Scientist: The target is the P27 family phage terminase small subunit from Bacillaceae.

Target sequence: MRVSDINKLRQELLKEYENDALKRAYVERYISFLKIDKKCDTDINKNGTMIWIVNGSQRFAKTNPAVTTKLEIAKKLERLEHLIGIAAEPEAPPPKEEKKNKRKSSLI

Starting minibinder sequence: SLSRKQELRFKILALRFPSYVKFQEPNVSDASIQAALEELRPLFEELSTTPEGFKEFEAKKEAIAASLIAAAAADDDDD

Predicted structure:
Amino acid sequence: MRVSDINKLRQELLKEYENDALKRAYVERYISFLKIDKKCDTDINKNGTMIWIVNGSQRFAKTNPAVTTKLEIAKKLERLEHLIGIAAEPEAPPPKEEKKNKRKSSLI
Amino acid sequence: SLSRKQELRFKILALRFPSYVKFQEPNVSDASIQAALEELRPLFEELSTTPEGFKEFEAKKEAIAASLIAAAAADDDDD
């Protein structure tokens, strides 16, 4: 994932929501998290998923903080995709209460 | 063919899918990932319009990702 691809996506999303100030704000936040995710990928590619901490003659491995950050960003990206309306999952129908009349047809 | 929003949705999936796969198995080749994306595009076009279809799409996407990961992990890389 290249920064140029992220910037191109930003322009496409802002064009889609030209007249929606709230969605445009969500898009900017989404793009910011994508750029942080890219930096995490760069760190992991350079330093690995485990980092070594040296204490005198001993060394100790721990999870690279970039891995933990990526996992948290994934949750935020998913939420922002839904808020913007670009989640791959189709939006559910409006809330309904007719669970009885739909139970047979919903099985298919 | 996809609507404009579905095009954006697939572009986002295509942007994130390589990172998703390589995070699990760094040795998966870029060529095999691109081939998988070409396979995924028509599935997304067919299945992504309904919640039930999207569930099927997600299952197929996970199966394709697992196949890429397993092939690379078995020391049979794609160079």

Colleague: All the structures and binding changes here are computed predictions, with nothing measured.

Scientist: The first step mutates the binder's Ser1 to Gly and Leu2 to Met. Is that variant predicted to bind more weakly or more strongly than our template, the starting design?

Colleague: Probably neither; the prediction is roughly equal. Both sit in the opening loop and make no lasting target contact before or after. The template stays.

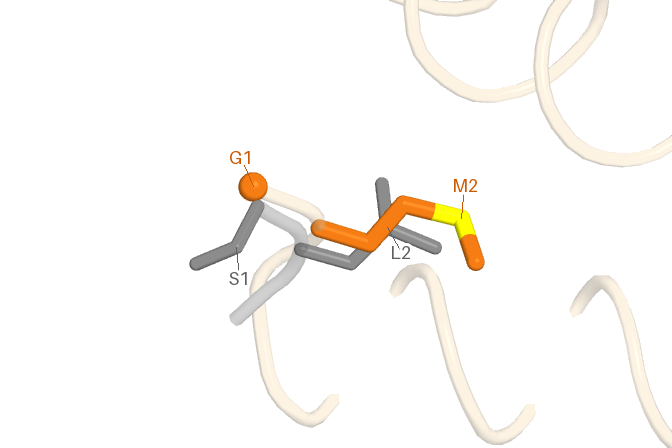
Ser1 to Gly and Leu2 to Met, with no target residue near enough to draw; close-ups show old side chains in gray, new ones in orange and target residues in blue. Each close-up shows one of several predicted models, with close polar atoms joined by dashes; the text goes by what most predictions agree on, which may be fewer bonds.

Scientist: Does Lys11 to Met with Asp78 to Ser make a poorer binder in the model?

Colleague: No, a predicted equivalent, so neither is kept. In helix 1, position 11 trades a salt bridge with target Glu12 for packing against target Leu9, while binder Arg4 picks up Glu12. Those shifts may cancel. Loop position 78 stays out of contact.

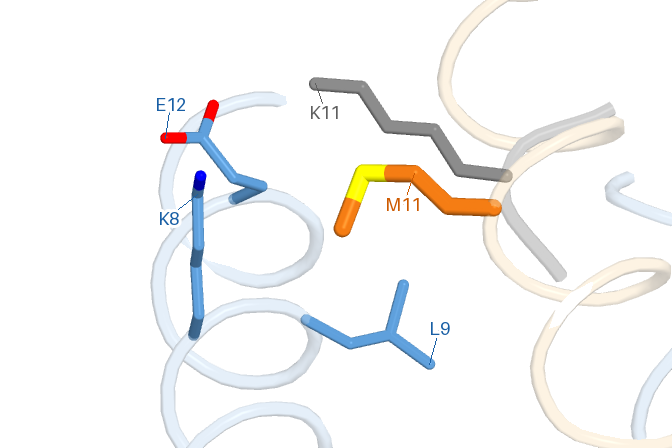
Lys11 to Met, with target Lys8, Leu9 and Glu12.

Scientist: Is Leu15 to Ile with Phe54 to Tyr an upgrade?

Colleague: Yes, a predicted upgrade, and the new template. Ile15 in helix 1 keeps leucine's contacts with target Met1 and Leu9 and adds Asp5. Tyr54 in helix 3 lies against target Ala88, Glu89 and Pro90, as phenylalanine does. The branched isoleucine may fit more snugly, but either mutation could be responsible.

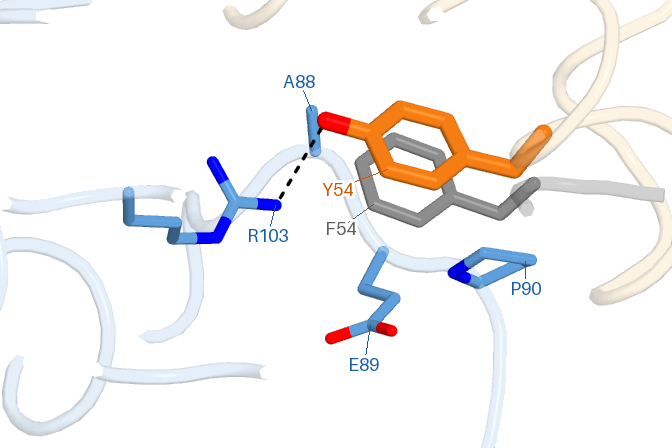
Phe54 to Tyr, with target Ala88, Glu89, Pro90 and Arg103.

Scientist: Would Lys11 to Met alone be expected to mature affinity?

Colleague: Yes, predicted affinity improves, and it joins the template. The salt bridge goes, but methionine rests against target Lys8, Leu9 and Glu12, and binder Arg4 gains a hydrogen bond to Glu12's backbone. A flexible, nonpolar chain seems to suit that surface. The earlier tie involves a different template and an extra mutation, either of which might explain the difference.

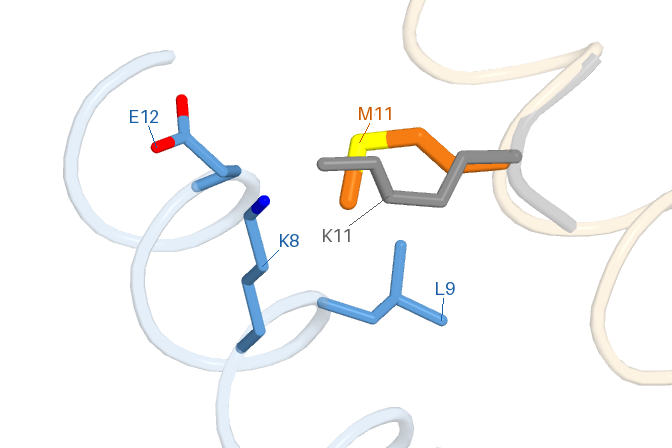
Lys11 to Met, beside target Lys8, Leu9 and Glu12.

Scientist: Should I expect Met11 to Phe with Arg16 to Asn to boost binding?

Colleague: No, expect a decline, so the template holds. Phe11 touches target Asp5, Lys8 and Leu9 but leaves Glu12. In helix 1, Arg16 packs against target Leu77 and pairs with Glu81; the short, neutral asparagine replaces both with a hydrogen bond to target Lys38. Several neighboring contacts also go. The lost salt bridge is a plausible cause, though not an isolated one.

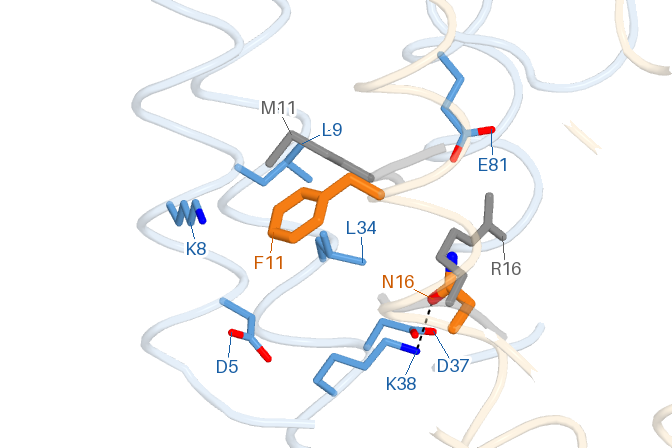
Arg16 to Asn and Met11 to Phe, with target residues including Leu9, Lys38 and Glu81.

Scientist: Is computed binding lower or higher after Ala31 to Glu?

Colleague: Neither; it is predicted to be essentially the same. This helix 2 position has no steady target contact with either side chain, and we keep alanine.

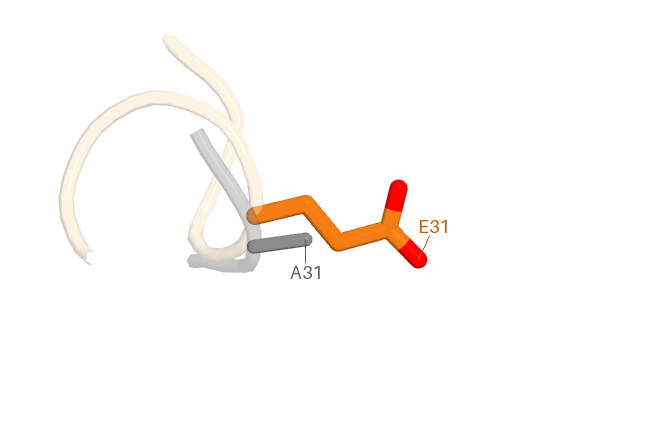
Ala31 to Glu, with no target residue close enough to show.

Scientist: Would Ile12 to Phe with Tyr54 to Arg make predicted binding weaker or stronger?

Colleague: Much weaker, the prediction says, and both are dropped. The model finds no reliable bound arrangement. In the template, Ile12 of helix 1 nestles against target Leu9, Tyr30 and Ile86. A phenyl ring might crowd that hydrophobic patch, while arginine removes the ring lying against target Pro90.

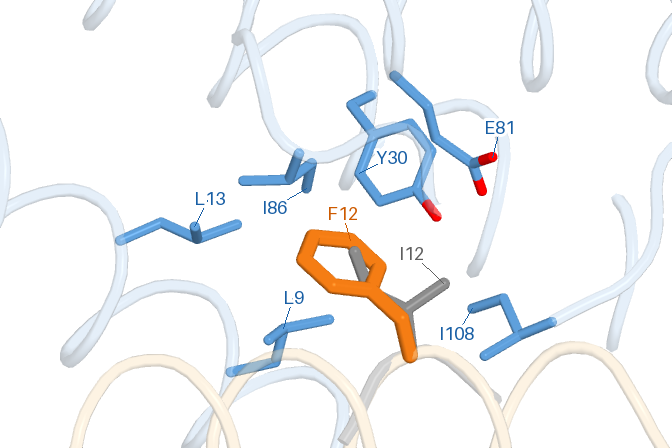
Ile12 to Phe, with target residues including Leu9, Tyr30 and Ile86.

Scientist: Is Arg4 to Leu with Tyr54 to Arg expected to make a poorer binder?

Colleague: Yes, far poorer in the prediction, so the template stands. Arg4 in helix 1 forms salt bridges with target Glu12 and Glu16, plus the backbone hydrogen bond; uncharged leucine merely leans on Glu16. Arg54 only grazes target Glu89, giving up tyrosine's broad contact. Both losses probably matter.

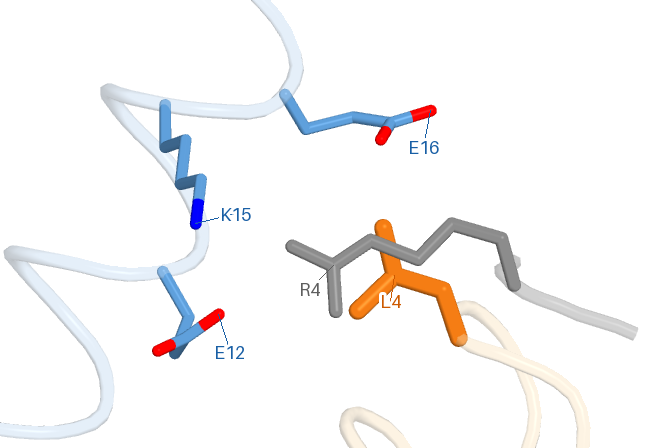
Arg4 to Leu, with target Glu12, Lys15 and Glu16.

Scientist: Is Lys5 to Met with Ile12 to Val an upgrade?

Colleague: No, it is modelled as a sideways move, and isn't kept. Met5 in helix 1 still touches target Glu16 but loses Tyr17. Val12 holds target Leu9 and Ile86 but no longer reaches Tyr30. A slightly smaller branched side chain appears tolerable there.

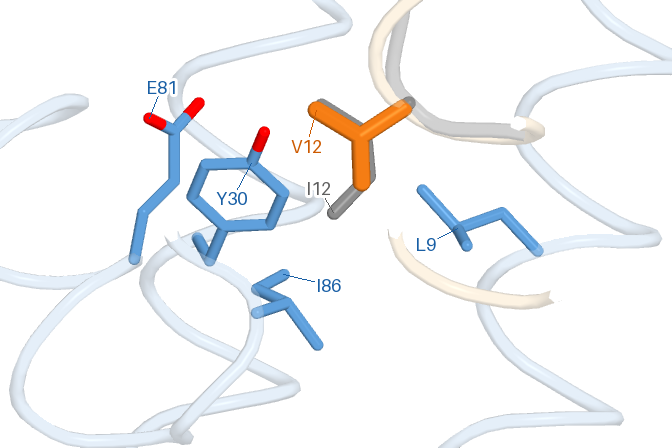
Ile12 to Val, with target Leu9, Tyr30, Glu81 and Ile86.

Scientist: Is Arg9 to Lys with Tyr20 to Ser predicted to mature affinity?

Colleague: Yes, computed affinity rises, and this becomes the template. Both are in helix 1. Lys9 keeps arginine's packing with target Ile86 and Ala87 and its hydrogen bond to Ala87's backbone, but loses the Gly85 bond and the Ala88 contact. Position 20 has no regular contact either way. The contacts don't explain this gain.

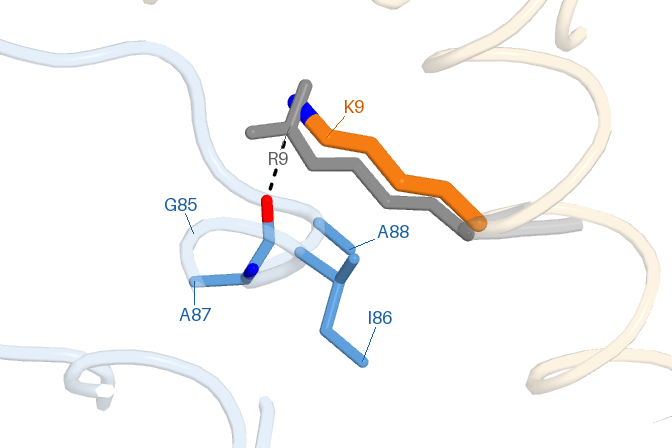
Arg9 to Lys, with target Gly85, Ile86, Ala87 and Ala88.

Scientist: Should I expect a boost from Lys5 to Glu with Arg16 to Phe?

Colleague: No, expect a steep decline; we discard both. No dependable complex emerges. Glu5 would bring a negative charge next to target Glu16, and Phe16 cannot form a salt bridge with target Glu81. Either could be costly against these acidic residues.

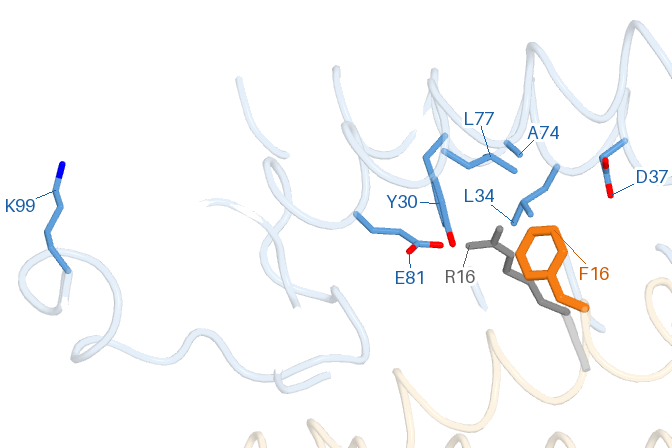
Arg16 to Phe, with target residues including Asp37, Leu77 and Glu81.

Scientist: Is modelled binding lower or higher after Tyr54 to Ile?

Colleague: Far lower, by prediction, so tyrosine stays. This mutation alone leaves the model unable to place the binder confidently. Phenylalanine and tyrosine both cover target Ala88 to Pro90, whereas isoleucine and both arginine variants fare badly. That suggests a need for a flat aromatic ring, a common partner for proline.

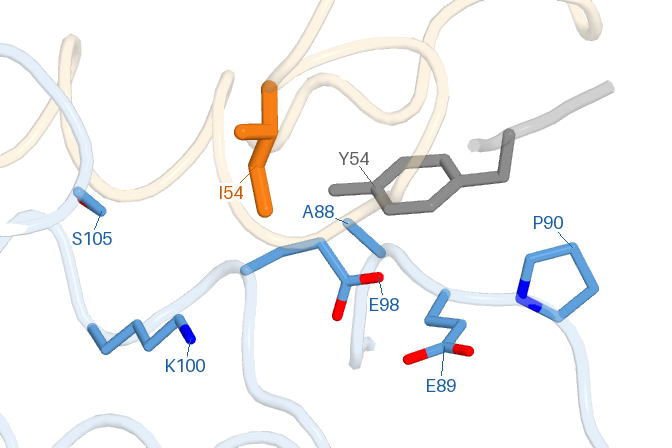
Tyr54 to Ile laid onto the earlier design's pose, with target residues including Ala88, Glu89 and Pro90.

Scientist: Would Leu2 to Met with Gln24 to Arg be expected to weaken binding or strengthen it?

Colleague: The predicted binding is stronger, and both enter the template. Neither loop position 2 nor position 24 in helix 1 holds a steady contact before or after, and binder Pro51 loses its contact with target Pro90. The interface offers no clear reason for the improvement.

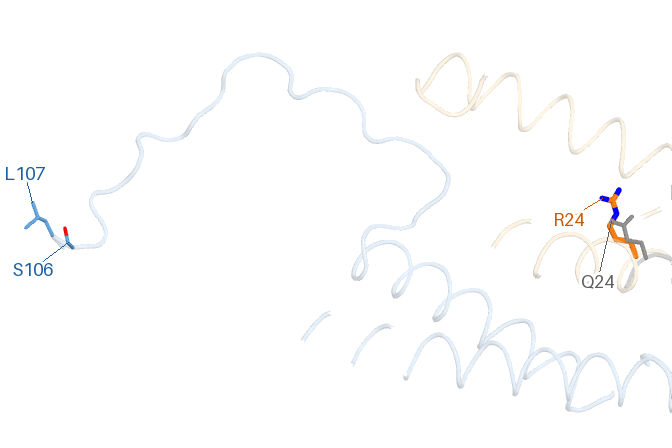
Gln24 to Arg, with target Ser106 and Leu107.

Scientist: Is Leu8 to Gly with Arg16 to Tyr modelled as a poorer binder?

Colleague: Yes, a far poorer one is predicted, with no trustworthy pose, so both are dropped. Leu8 in helix 1 packs against target Glu12, Leu13 and Glu16; glycine removes that side chain and tends to loosen helices. Tyr16 gives up the charge pairing with target Glu81. Every replacement of Arg16 so far loses ground, though always alongside another mutation.

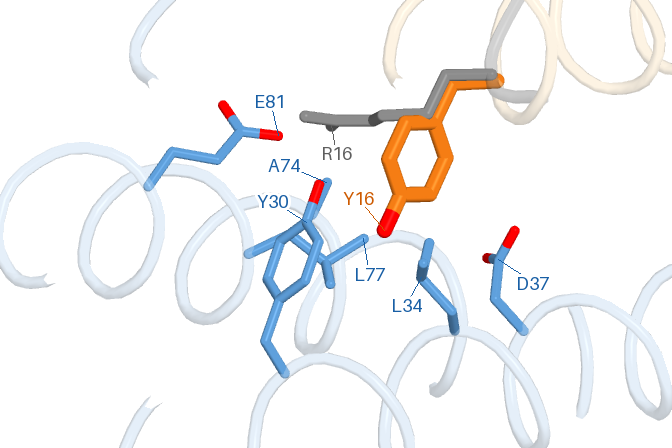
Arg16 to Tyr laid onto the earlier design's pose, with target residues including Leu77 and Glu81.

Scientist: Is Ile12 to Ala with Glu39 to Ile an upgrade?

Colleague: No, a large predicted downgrade, and the template is unchanged. The binder has no convincing placement. Glu39 in helix 2 makes no steady target contact, so I suspect alanine is too small for the patch of target Leu9, Tyr30 and Ile86. An effect of Ile39 on the binder's fold remains possible.

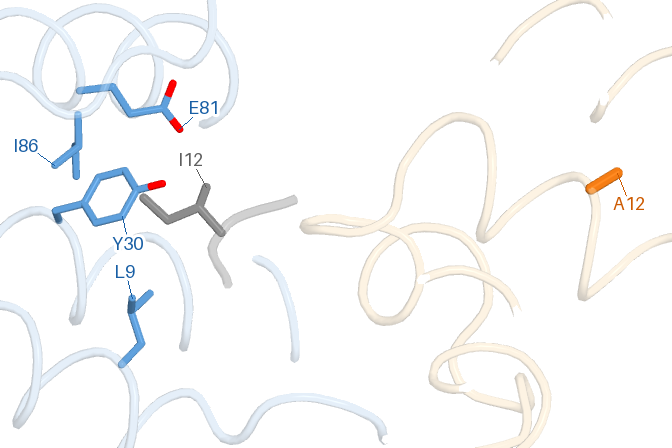
Ile12 to Ala laid onto the earlier design's pose, with target Leu9, Tyr30, Glu81 and Ile86.

Scientist: Would Ile15 to Val with Arg41 to Ser be expected to mature affinity?

Colleague: No, it erodes predicted affinity, and isn't carried forward. Ile15 here touches target Asp5, Ile6 and Leu9. Valine keeps Asp5 but swaps the other two for Met1 and Leu34, perhaps a looser fit. Position 41 in helix 2 is out of contact either way, but its effect isn't separated.

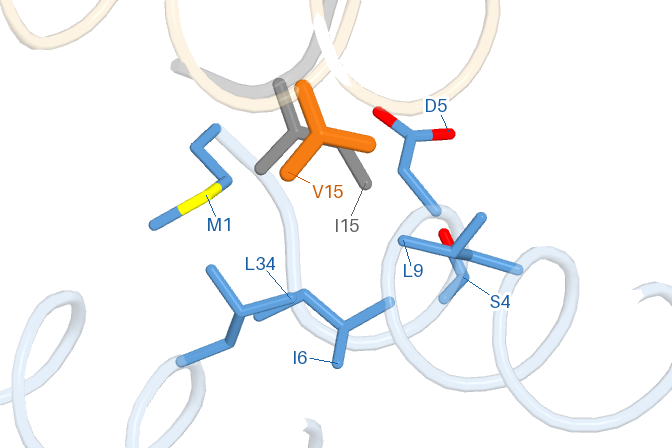
Ile15 to Val, with target residues including Asp5, Ile6, Leu9 and Leu34.

Scientist: Should I expect Ile15 to Tyr to boost binding?

Colleague: No, expect a sharp decline; isoleucine stays. Tyrosine touches target Ile6 and Leu34 but leaves Asp5 and Leu9. Further along the helix, binder Arg16 loses target Leu77, Ser19 its hydrogen bond to target Lys70, and Phe23 its contact with target Val67. The bulky ring seems to pry that stretch away.

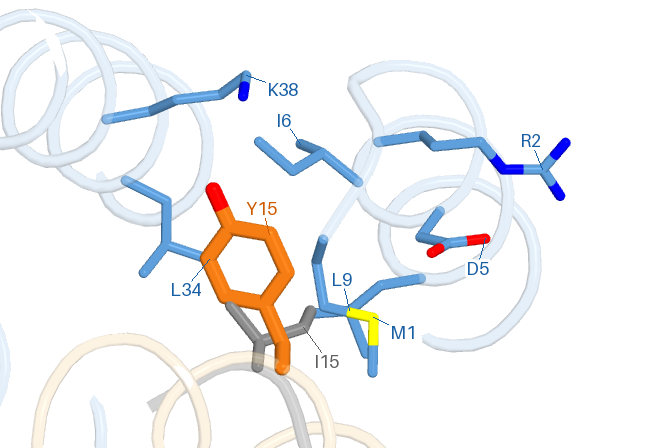
Ile15 to Tyr, with target residues including Asp5, Ile6, Leu9 and Leu34.

Scientist: Is computed binding lower or higher after Lys5 to Met alone?

Colleague: Neither; the prediction is essentially the same, so lysine remains. Methionine keeps the packing against target Glu16 but loses a hydrogen bond to target Tyr17, and binder Pro51 leaves target Ala92. Apparently the positive charge here is dispensable.

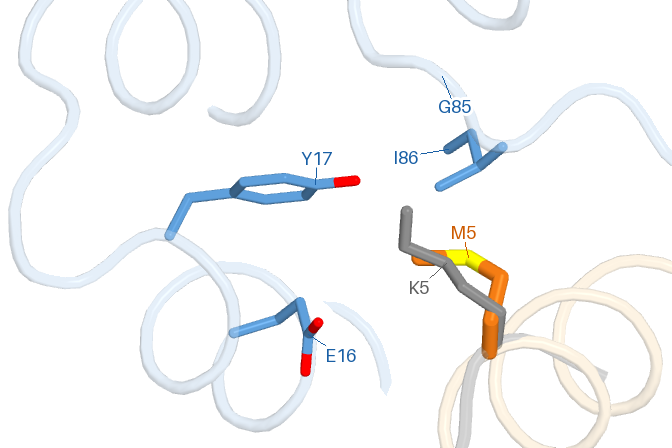
Lys5 to Met, with target Glu16, Tyr17, Gly85 and Ile86.

Scientist: Would Arg4 to His with Pro51 to Ile leave predicted binding weaker or stronger?

Colleague: Much weaker in the prediction, with no reliable pose, so we keep neither. Histidine is shorter and mostly neutral, a poor substitute for arginine's salt bridges to target Glu12 and Glu16. Replacing Pro51, which touches target Ala92, might also disturb helix 3. Their shares of the loss are unknown.

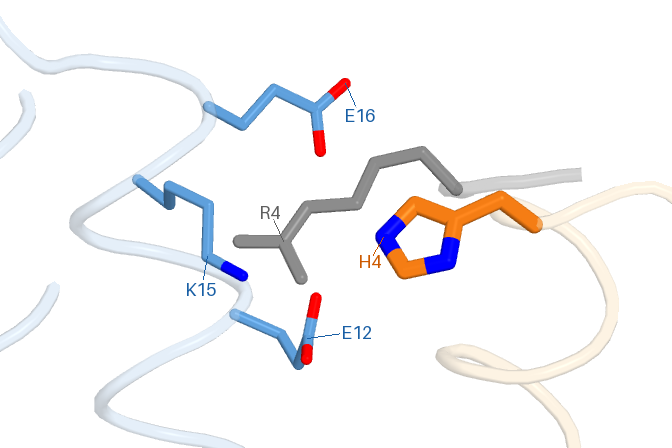
Arg4 to His, with target Glu12, Lys15 and Glu16.

Scientist: Which design comes out best overall?

Colleague: The template carrying Leu2 to Met, Arg9 to Lys, Lys11 to Met, Leu15 to Ile, Tyr20 to Ser, Gln24 to Arg and Phe54 to Tyr. It is predicted to bind far better than the start, through a confidently modelled interface.

Final sequence: SMSRKQELKFMILAIRFPSSVKFREPNVSDASIQAALEELRPLFEELSTTPEGYKEFEAKKEAIAASLIAAAAADDDDD

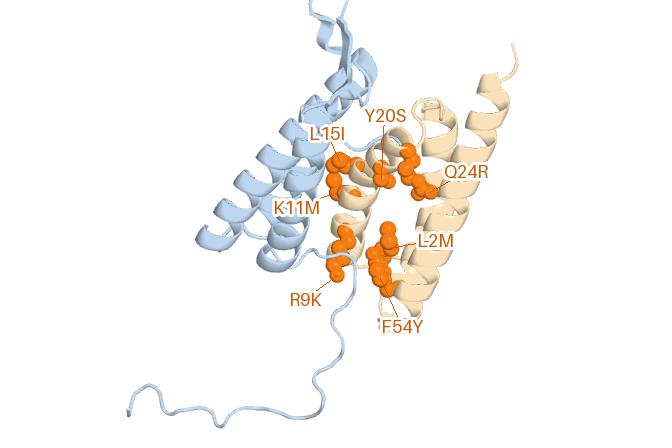
The whole final complex, with the target pale blue, the binder pale orange and side chains that differ from the start as orange spheres.

Scientist: So what does this target want from a binder?

Colleague: The predictions favor a helix 1 with a nonpolar center: Leu8 against target Leu13, flexible Met11 against target Leu9, isoleucine or valine at 12 against target Leu9 and Ile86, and Ile15 against target Ile6 and Leu9. Around it they favor long, positive side chains: Arg4 for target Glu12 and Glu16, Arg16 for target Glu81, and Lys9 for the backbone of target Ala87. Binder Ser19 hydrogen-bonds to target Asp41 and Lys70, and Phe23 packs against target Ile44 and Val67, though neither is varied. In helix 3, position 54 needs an aromatic ring over target Ala88 to Pro90.

The clearest things to avoid, each shown by a single mutation, are tyrosine at 15 and isoleucine at 54. Paired mutations also argue against replacing Arg4 or Arg16, stripping the side chain from 8, making 12 much larger or smaller, and putting a negative charge at 5.